The target was a DUF1059 domain-containing protein from an Acidimicrobiia bacterium.

Target sequence: MQLACESVVPGLSCEYIAKGDTVVAVQQEMMEHGDQAHSSLMDGASPQEMARMKEEMEAHIFDLLRVR

Starting minibinder sequence: SHRARRRLKKIIRRGLRLIVEGKFEDAASVVENNADTIIRSVREAGLSKKELANLLQEVAKEMGIPPSKIQAIVHKLLMLINGMMGRRAAQ

Predicted complex (target, then binder):
Amino acid sequence: MQLACESVVPGLSCEYIAKGDTVVAVQQEMMEHGDQAHSSLMDGASPQEMARMKEEMEAHIFDLLRVR
Amino acid sequence: SHRARRRLKKIIRRGLRLIVEGKFEDAASVVENNADTIIRSVREAGLSKKELANLLQEVAKEMGIPPSKIQAIVHKLLMLINGMMGRRAAQ
């Protein structure tokens, strides 16, 4: 299964596509990519904010992959 | 609809204000407490996910949020909204 970074963050210009055999694998690849390539989106975020944003991102990605 | 868009902008403005003030969990509460209104307003206004993101950026600009900070502040609120909508769609 695959998910484009631009599908997760509408309005962001990014060619990255996360790939994996499970939803969790795609979530992990997308989170790692975001940390490496888009850290500025989390500028000023506290550890608590980052943890909550991760949860919300995971829910969002799950929803995007669930749709058929 | 003009009314749906106006309702949505009011909620967005409240959420962005709280994020600017460093009250992230309060912004999350605004999103959850207004979840049904947000979902209904997005549907009634016919907004795609991209158009919703554009609306958040529009409101941020109207509030005078500095251009250098808009992307991060909008991203925080957008993810709270998208996470909420994703959880509700699974029900």
């Amino acid at each position: 299964m695959q998910l484009a970074c631009e599908s997760v963050v509408p309005g962001l210009s990014c060619e990255y596509i996360a790939k994996g055999d499970t939803v969790v694998a795609v979530q992990q690849e997308m989170m790692e990519h975001g940390d490496q390539a888009h850290s500025s989106l989390m500028d000023g975020a506290s550890p608590q904010e980052m943890a909550r944003m991760k949860e919300e991102m995971e829910a969002h990605i799950f929803d995007l992959l669930r749709v058929r | 609809s003009h009314r749906a868009r106006r309702r949505l902008k009011k909620i967005i403005r409240r959420g962005l204000r709280l994020i600017v003030e460093g009250k992230f969990e309060d912004a999350a509460s605004v999103v959850e407490n207004n979840a049904d209104t947000i979902i209904r307003s997005v549907r009634e206004a016919g907004l795609s996910k991209k158009e919703l993101a554009n609306l958040l950026q529009e409101v941020a600009k109207e509030m005078g949020i500095p251009p250098s900070k808009i992307q991060a502040i909008v991203h925080k609120l957008l993810m709270l909204i998208n996470g909420m909508m994703g959880r509700r769609a699974a029900q």

Every structure and binding effect described here was computed, not measured.

## Glutamates at 50 and 53

Changing lysine 50 to glutamate and alanine 53 to glutamate left the binder much weaker in the predictions. Both positions stayed beside target Pro10, while binder His75 lost its packing on target Met53. Negative charge may suit the nonpolar proline ring poorly, though neither edit was tested alone. The starting design remained the baseline.

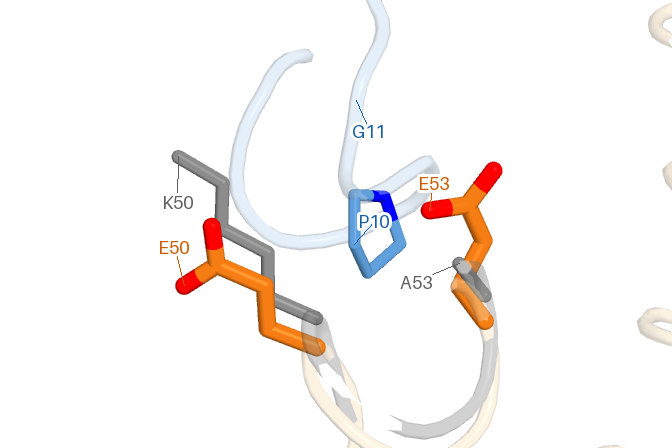
Binder lysine 50 and alanine 53 to glutamate near target Pro10 and Gly11, with old side chains gray, new ones orange and target residues blue. Here and below, any dashes link polar atoms that lie close in one sampled model; some don't hold up in repeat predictions, and the text doesn't count them.

## Asparagine at 49, tryptophan at 90

Editing binder lysine 49 to asparagine and alanine 90 to tryptophan made little difference to predicted binding. Position 49 traded target His60 and Leu64 for Pro10, which binder Leu78 also packed against, and Trp90 settled against target Arg66. The new contacts brought no net benefit, and neither edit was kept.

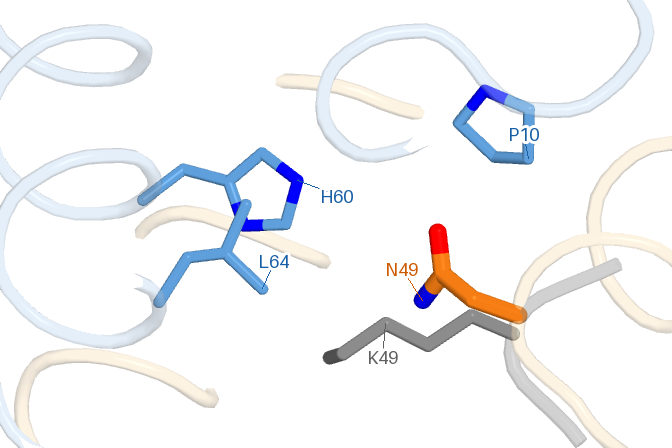
Binder lysine 49 to asparagine, with target Pro10, His60 and Leu64.

## Serine at 28

Changing binder alanine 28 to serine was expected to lower affinity. Alanine had only grazed target Arg52, whereas serine hydrogen-bonded to it. That bond may not have repaid the cost of taking water away from the polar groups.

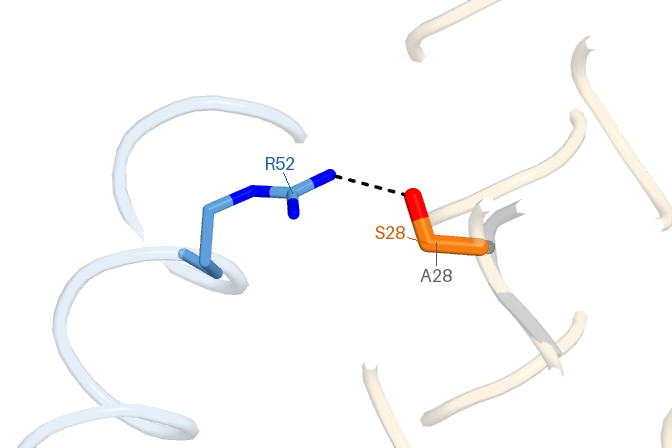
Binder alanine 28 to serine, beside target Arg52.

## Glutamine at 82

With asparagine 82 to glutamine, the binder's modelled hold loosened. The longer amide still rested on target His60 and added a hydrogen bond to it. However, binder Met79 lost its packing on that histidine, as did binder Ala53 on target Pro10, perhaps outweighing the bond.

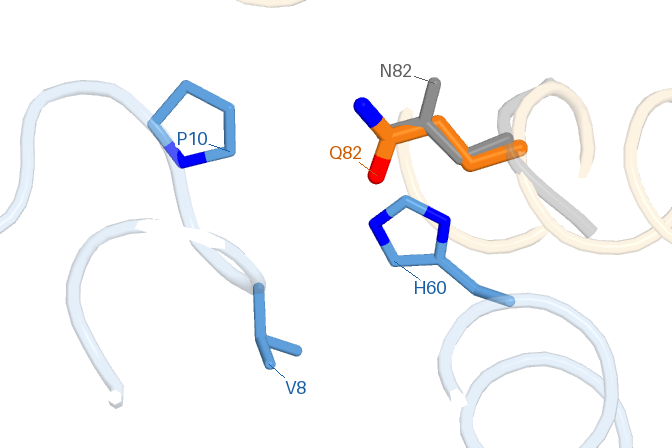
Binder asparagine 82 to glutamine, with target Val8, Pro10 and His60.

## Serine at 72

Changing alanine 72 to serine made the design a stronger predicted binder. Both side chains lay against target Leu41, and binder Ala53 lost its packing on target Pro10, so the contacts did not explain the gain. This variant became the baseline.

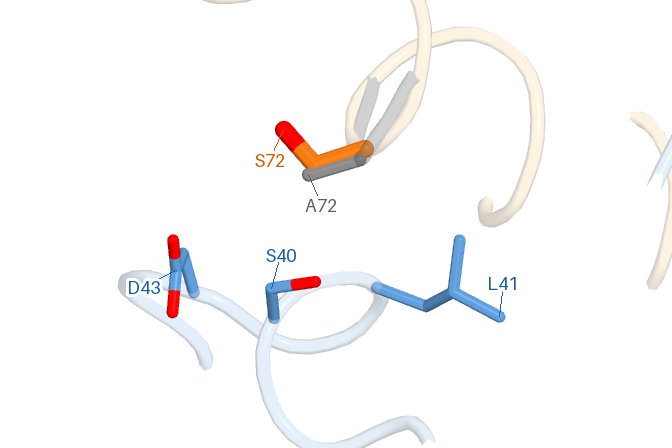
Binder alanine 72 to serine, near target Ser40, Leu41 and Asp43.

## Valine at 78, phenylalanine at 87

Editing binder leucine 78 to valine and arginine 87 to phenylalanine brought a large loss in predicted binding. No reliable bound arrangement emerged. Leu78 had only brushed target Pro10, while Arg87 had formed a salt bridge with target Glu56. Losing that charge pair was a plausible cause, though the valine could have contributed.

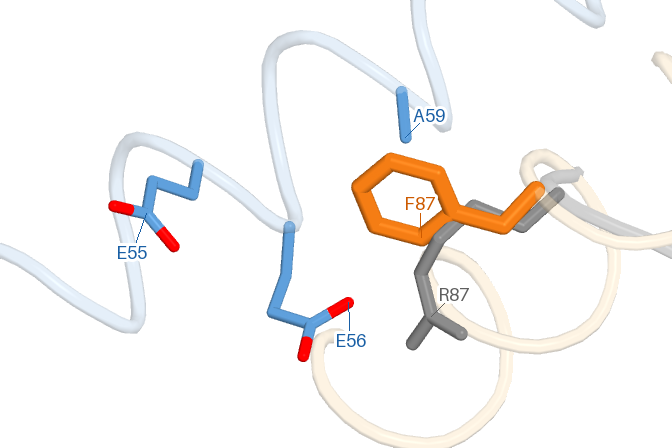
Binder arginine 87 to phenylalanine, with target Glu55, Glu56 and Ala59.

## Glutamate at 80

Changing binder leucine 80 to glutamate was expected to reduce affinity sharply. Leucine had rested against target Glu56, so the edit probably brought negative charges together. The variant could not be placed on the target with confidence.

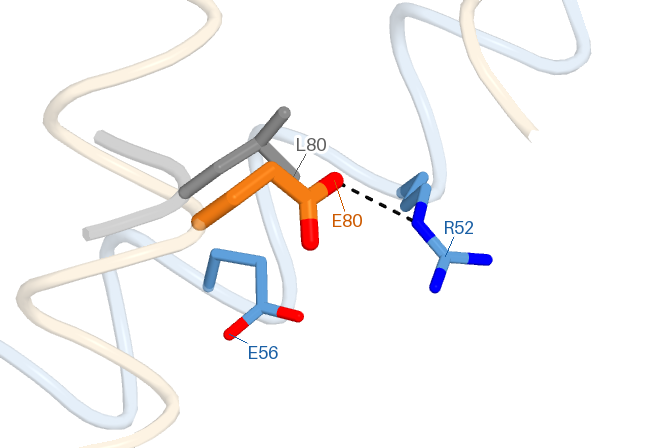
Binder leucine 80 to glutamate, with target Arg52 and Glu56.

## Phenylalanine at 80

With leucine 80 to phenylalanine, the binder's computed grip weakened greatly. The ring touched target Arg52 and Met53 as well as Glu56, but binder Lys76 lost its salt bridge to target Glu49. Position 80 seemed to need the size of leucine as well as its nonpolar character.

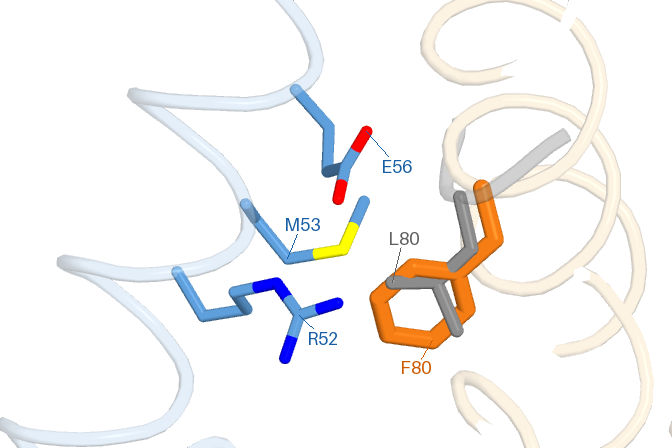
Binder leucine 80 to phenylalanine, among target Arg52, Met53 and Glu56.

## Alanine at 87

Changing arginine 87 to alanine left a far weaker predicted binder. It removed a like-charge encounter with target Arg52, but also the salt bridge to target Glu56, leaving just a faint touch on target Ala59. The long, positive side chain was apparently worth the repulsion.

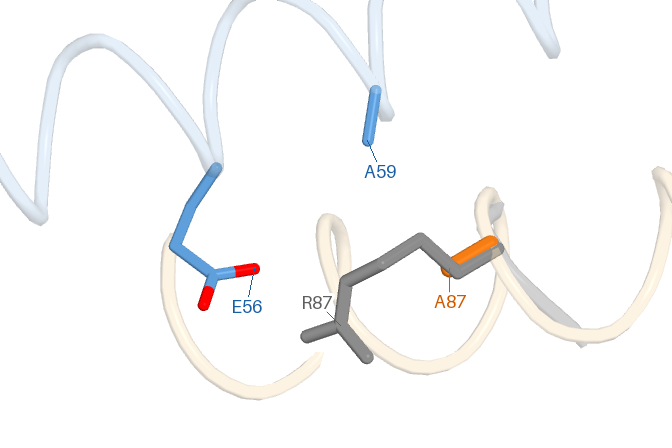
Binder arginine 87 to alanine, near target Glu56 and Ala59.

## Aspartate at 49, phenylalanine at 75

Editing binder lysine 49 to aspartate and histidine 75 to phenylalanine produced a gain in predicted binding. Phe75 kept the histidine's contacts with target Val9 and Leu41 and added Met42, Met53 and Met57, a greasy patch well suited to a nonpolar ring. Asp49 gave up packing on target His60 and Leu64 and a salt bridge to Asp63, only skimming Pro10 and Leu64.

Elsewhere, binder Ser72 hydrogen-bonded to the backbone of target Leu41, binder Ala53 and Lys76 met target Pro10 and Met42 respectively, and binder Met79 left target Glu56. The ring looked the likelier source of the gain, but the edits were not separated. Both joined Ser72 in the baseline.

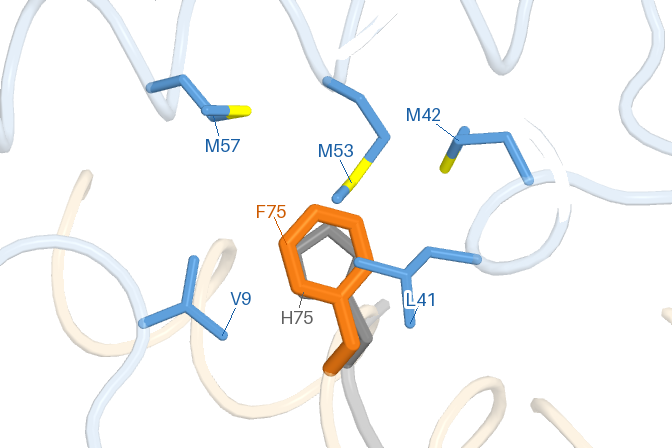
Binder histidine 75 to phenylalanine, with target Val9, Leu41, Met42, Met53 and Met57.

## Arginine at 25, lysine at 87

Changing binder glutamate 25 to arginine and arginine 87 to lysine was predicted to lower affinity. Position 25 lost its salt bridge to target Arg52 and found no lasting partner. Lys87, still near that arginine, paired with target Glu55 as well as Glu56 and leaned on Ala59. Those additions may not have offset the broken bridge.

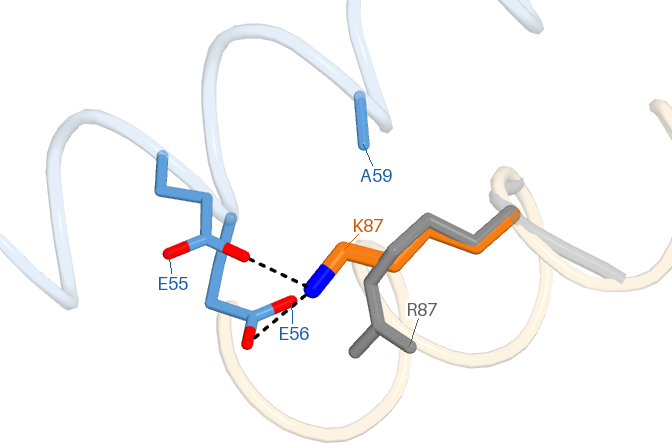
Binder arginine 87 to lysine, with target Glu55, Glu56 and Ala59.

## Tyrosine at 25

With glutamate 25 to tyrosine, the binder's modelled hold became much looser. A hydrogen bond to the backbone of target Gln48 replaced the salt bridge to target Arg52, and binder Lys76 came away from target Met42. A neutral hydrogen bond seemed a poor substitute for the charge pair.

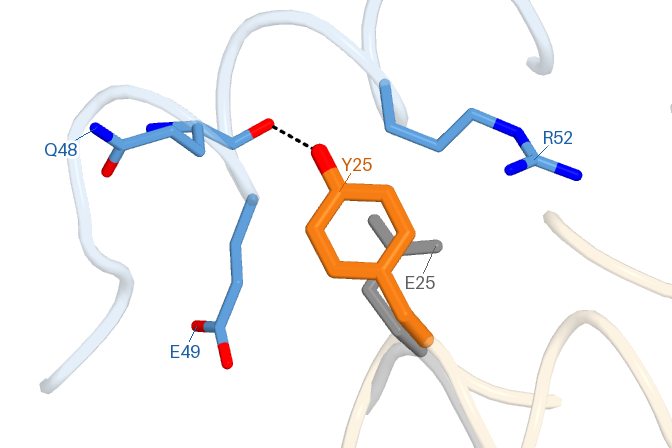
Binder glutamate 25 to tyrosine, near target Gln48, Glu49 and Arg52.

## Glutamate at 76

Changing lysine 76 to glutamate left the binder far weaker in the predictions, without a dependable bound structure. Lysine had lain against target Met42 and formed a salt bridge with target Glu49. Reversing its charge probably turned attraction into repulsion.

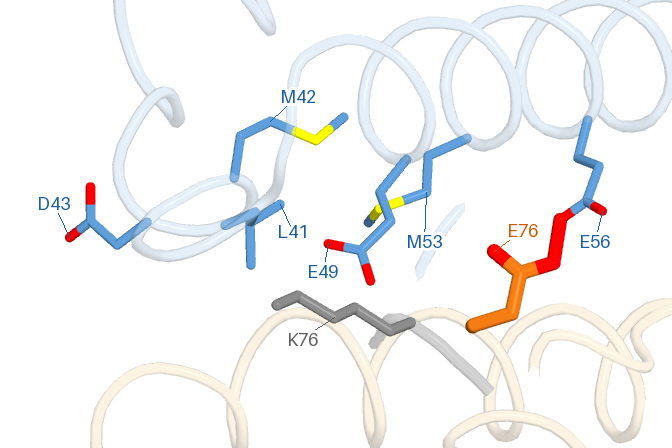
Binder lysine 76 to glutamate, with target Leu41, Met42, Asp43, Glu49, Met53 and Glu56.

## Methionine at 75, tyrosine at 83

Editing binder phenylalanine 75 to methionine and glycine 83 to tyrosine caused a steep loss in computed binding and left the binder's placement uncertain. Flexible methionine may have filled the target's greasy patch less well than the ring. Tyrosine may also have crowded target Glu56, Ala59 and His60, which glycine had just reached. The two effects could not be told apart.

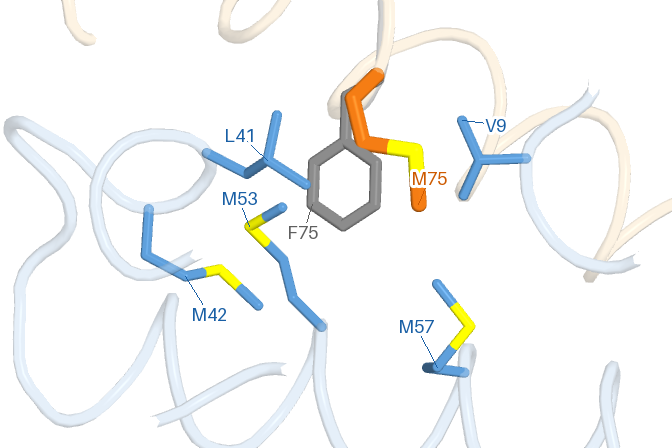
Binder phenylalanine 75 to methionine, with target Val9, Leu41, Met42, Met53 and Met57.

## Leucine at 25, valine at 78

Changing binder glutamate 25 to leucine and leucine 78 to valine was expected to cut affinity severely. Leu25 lay against target Arg52 but could not pair with its charge, while position 78 still only grazed target Pro10. The lost salt bridge was the likelier cause, although the valine was never tested alone.

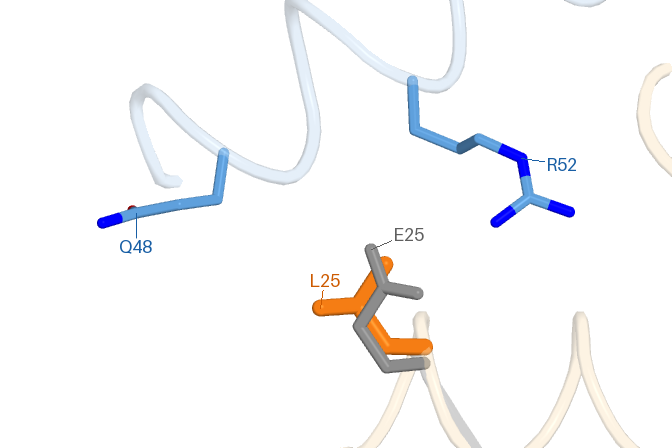
Binder glutamate 25 to leucine, beside target Gln48 and Arg52.

## Leucine at 82

With asparagine 82 to leucine, the binder's predicted hold tightened. Leucine kept the contact with target His60 and reached target Pro10, against which binder Asp49 and Leu78 now also packed. Binder Lys76 lost contact with target Met42. Given the glutamine result, this site between two rings appeared to prefer nonpolar packing to an added hydrogen bond. The edit was kept.

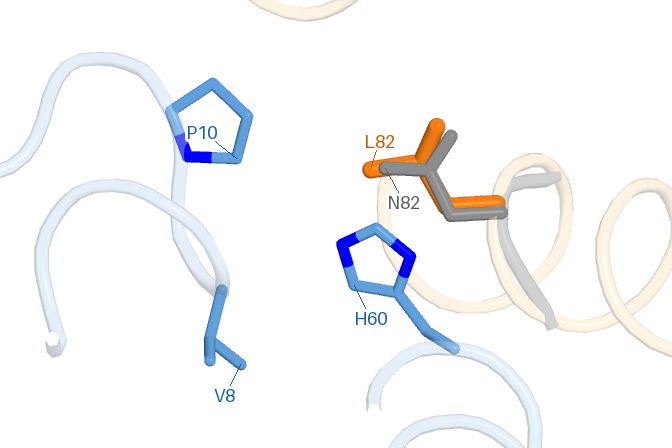
Binder asparagine 82 to leucine, with target Val8, Pro10 and His60.

## What the predictions favored

That last variant was the best overall, predicted to bind far better than the starting design. It carried lysine 49 to aspartate, alanine 72 to serine, histidine 75 to phenylalanine and asparagine 82 to leucine.

Final sequence: SHRARRRLKKIIRRGLRLIVEGKFEDAASVVENNADTIIRSVREAGLSDKELANLLQEVAKEMGIPPSKIQSIVFKLLMLILGMMGRRAAQ

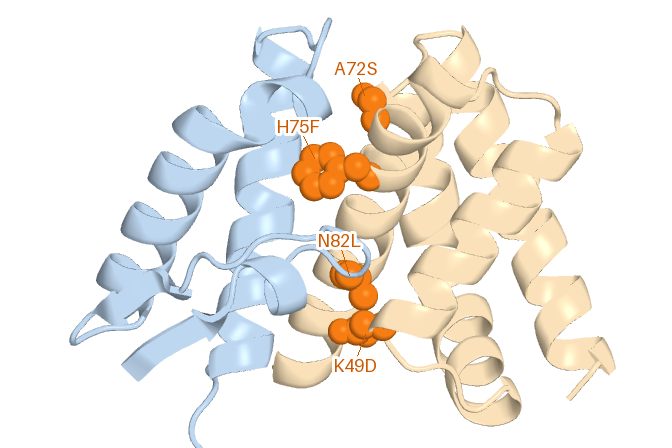
The final complex, with the target pale blue, the binder pale orange and side chains that differ from the start as orange spheres.

The predictions favored nonpolar side chains over the target's greasy surfaces. Binder Phe75 covered target Val9, Leu41, Met42 and Met53, and binder Leu82 spanned target Pro10 and His60. The binder's unedited Phe24 and Met79 added packing around target Met53. Leucine suited binder position 80, and serine was preferred to alanine at 72, where it ended up bonded to the backbone of target Leu41.

They also favored keeping charges matched: binder Glu25 with target Arg52, binder Lys76 with target Glu49, and binder Arg87 with target Glu56. The bridge from binder position 49 was dispensable, at least alongside Phe75.

The binder edits to avoid were removing or reversing those matched charges, putting an acid or a bulky ring at 80, and adding glutamates at 50 and 53 together. New hydrogen bonds at 25, 28 and 82 all came with weaker predicted binding, so an extra bond alone was a poor guide to a better design.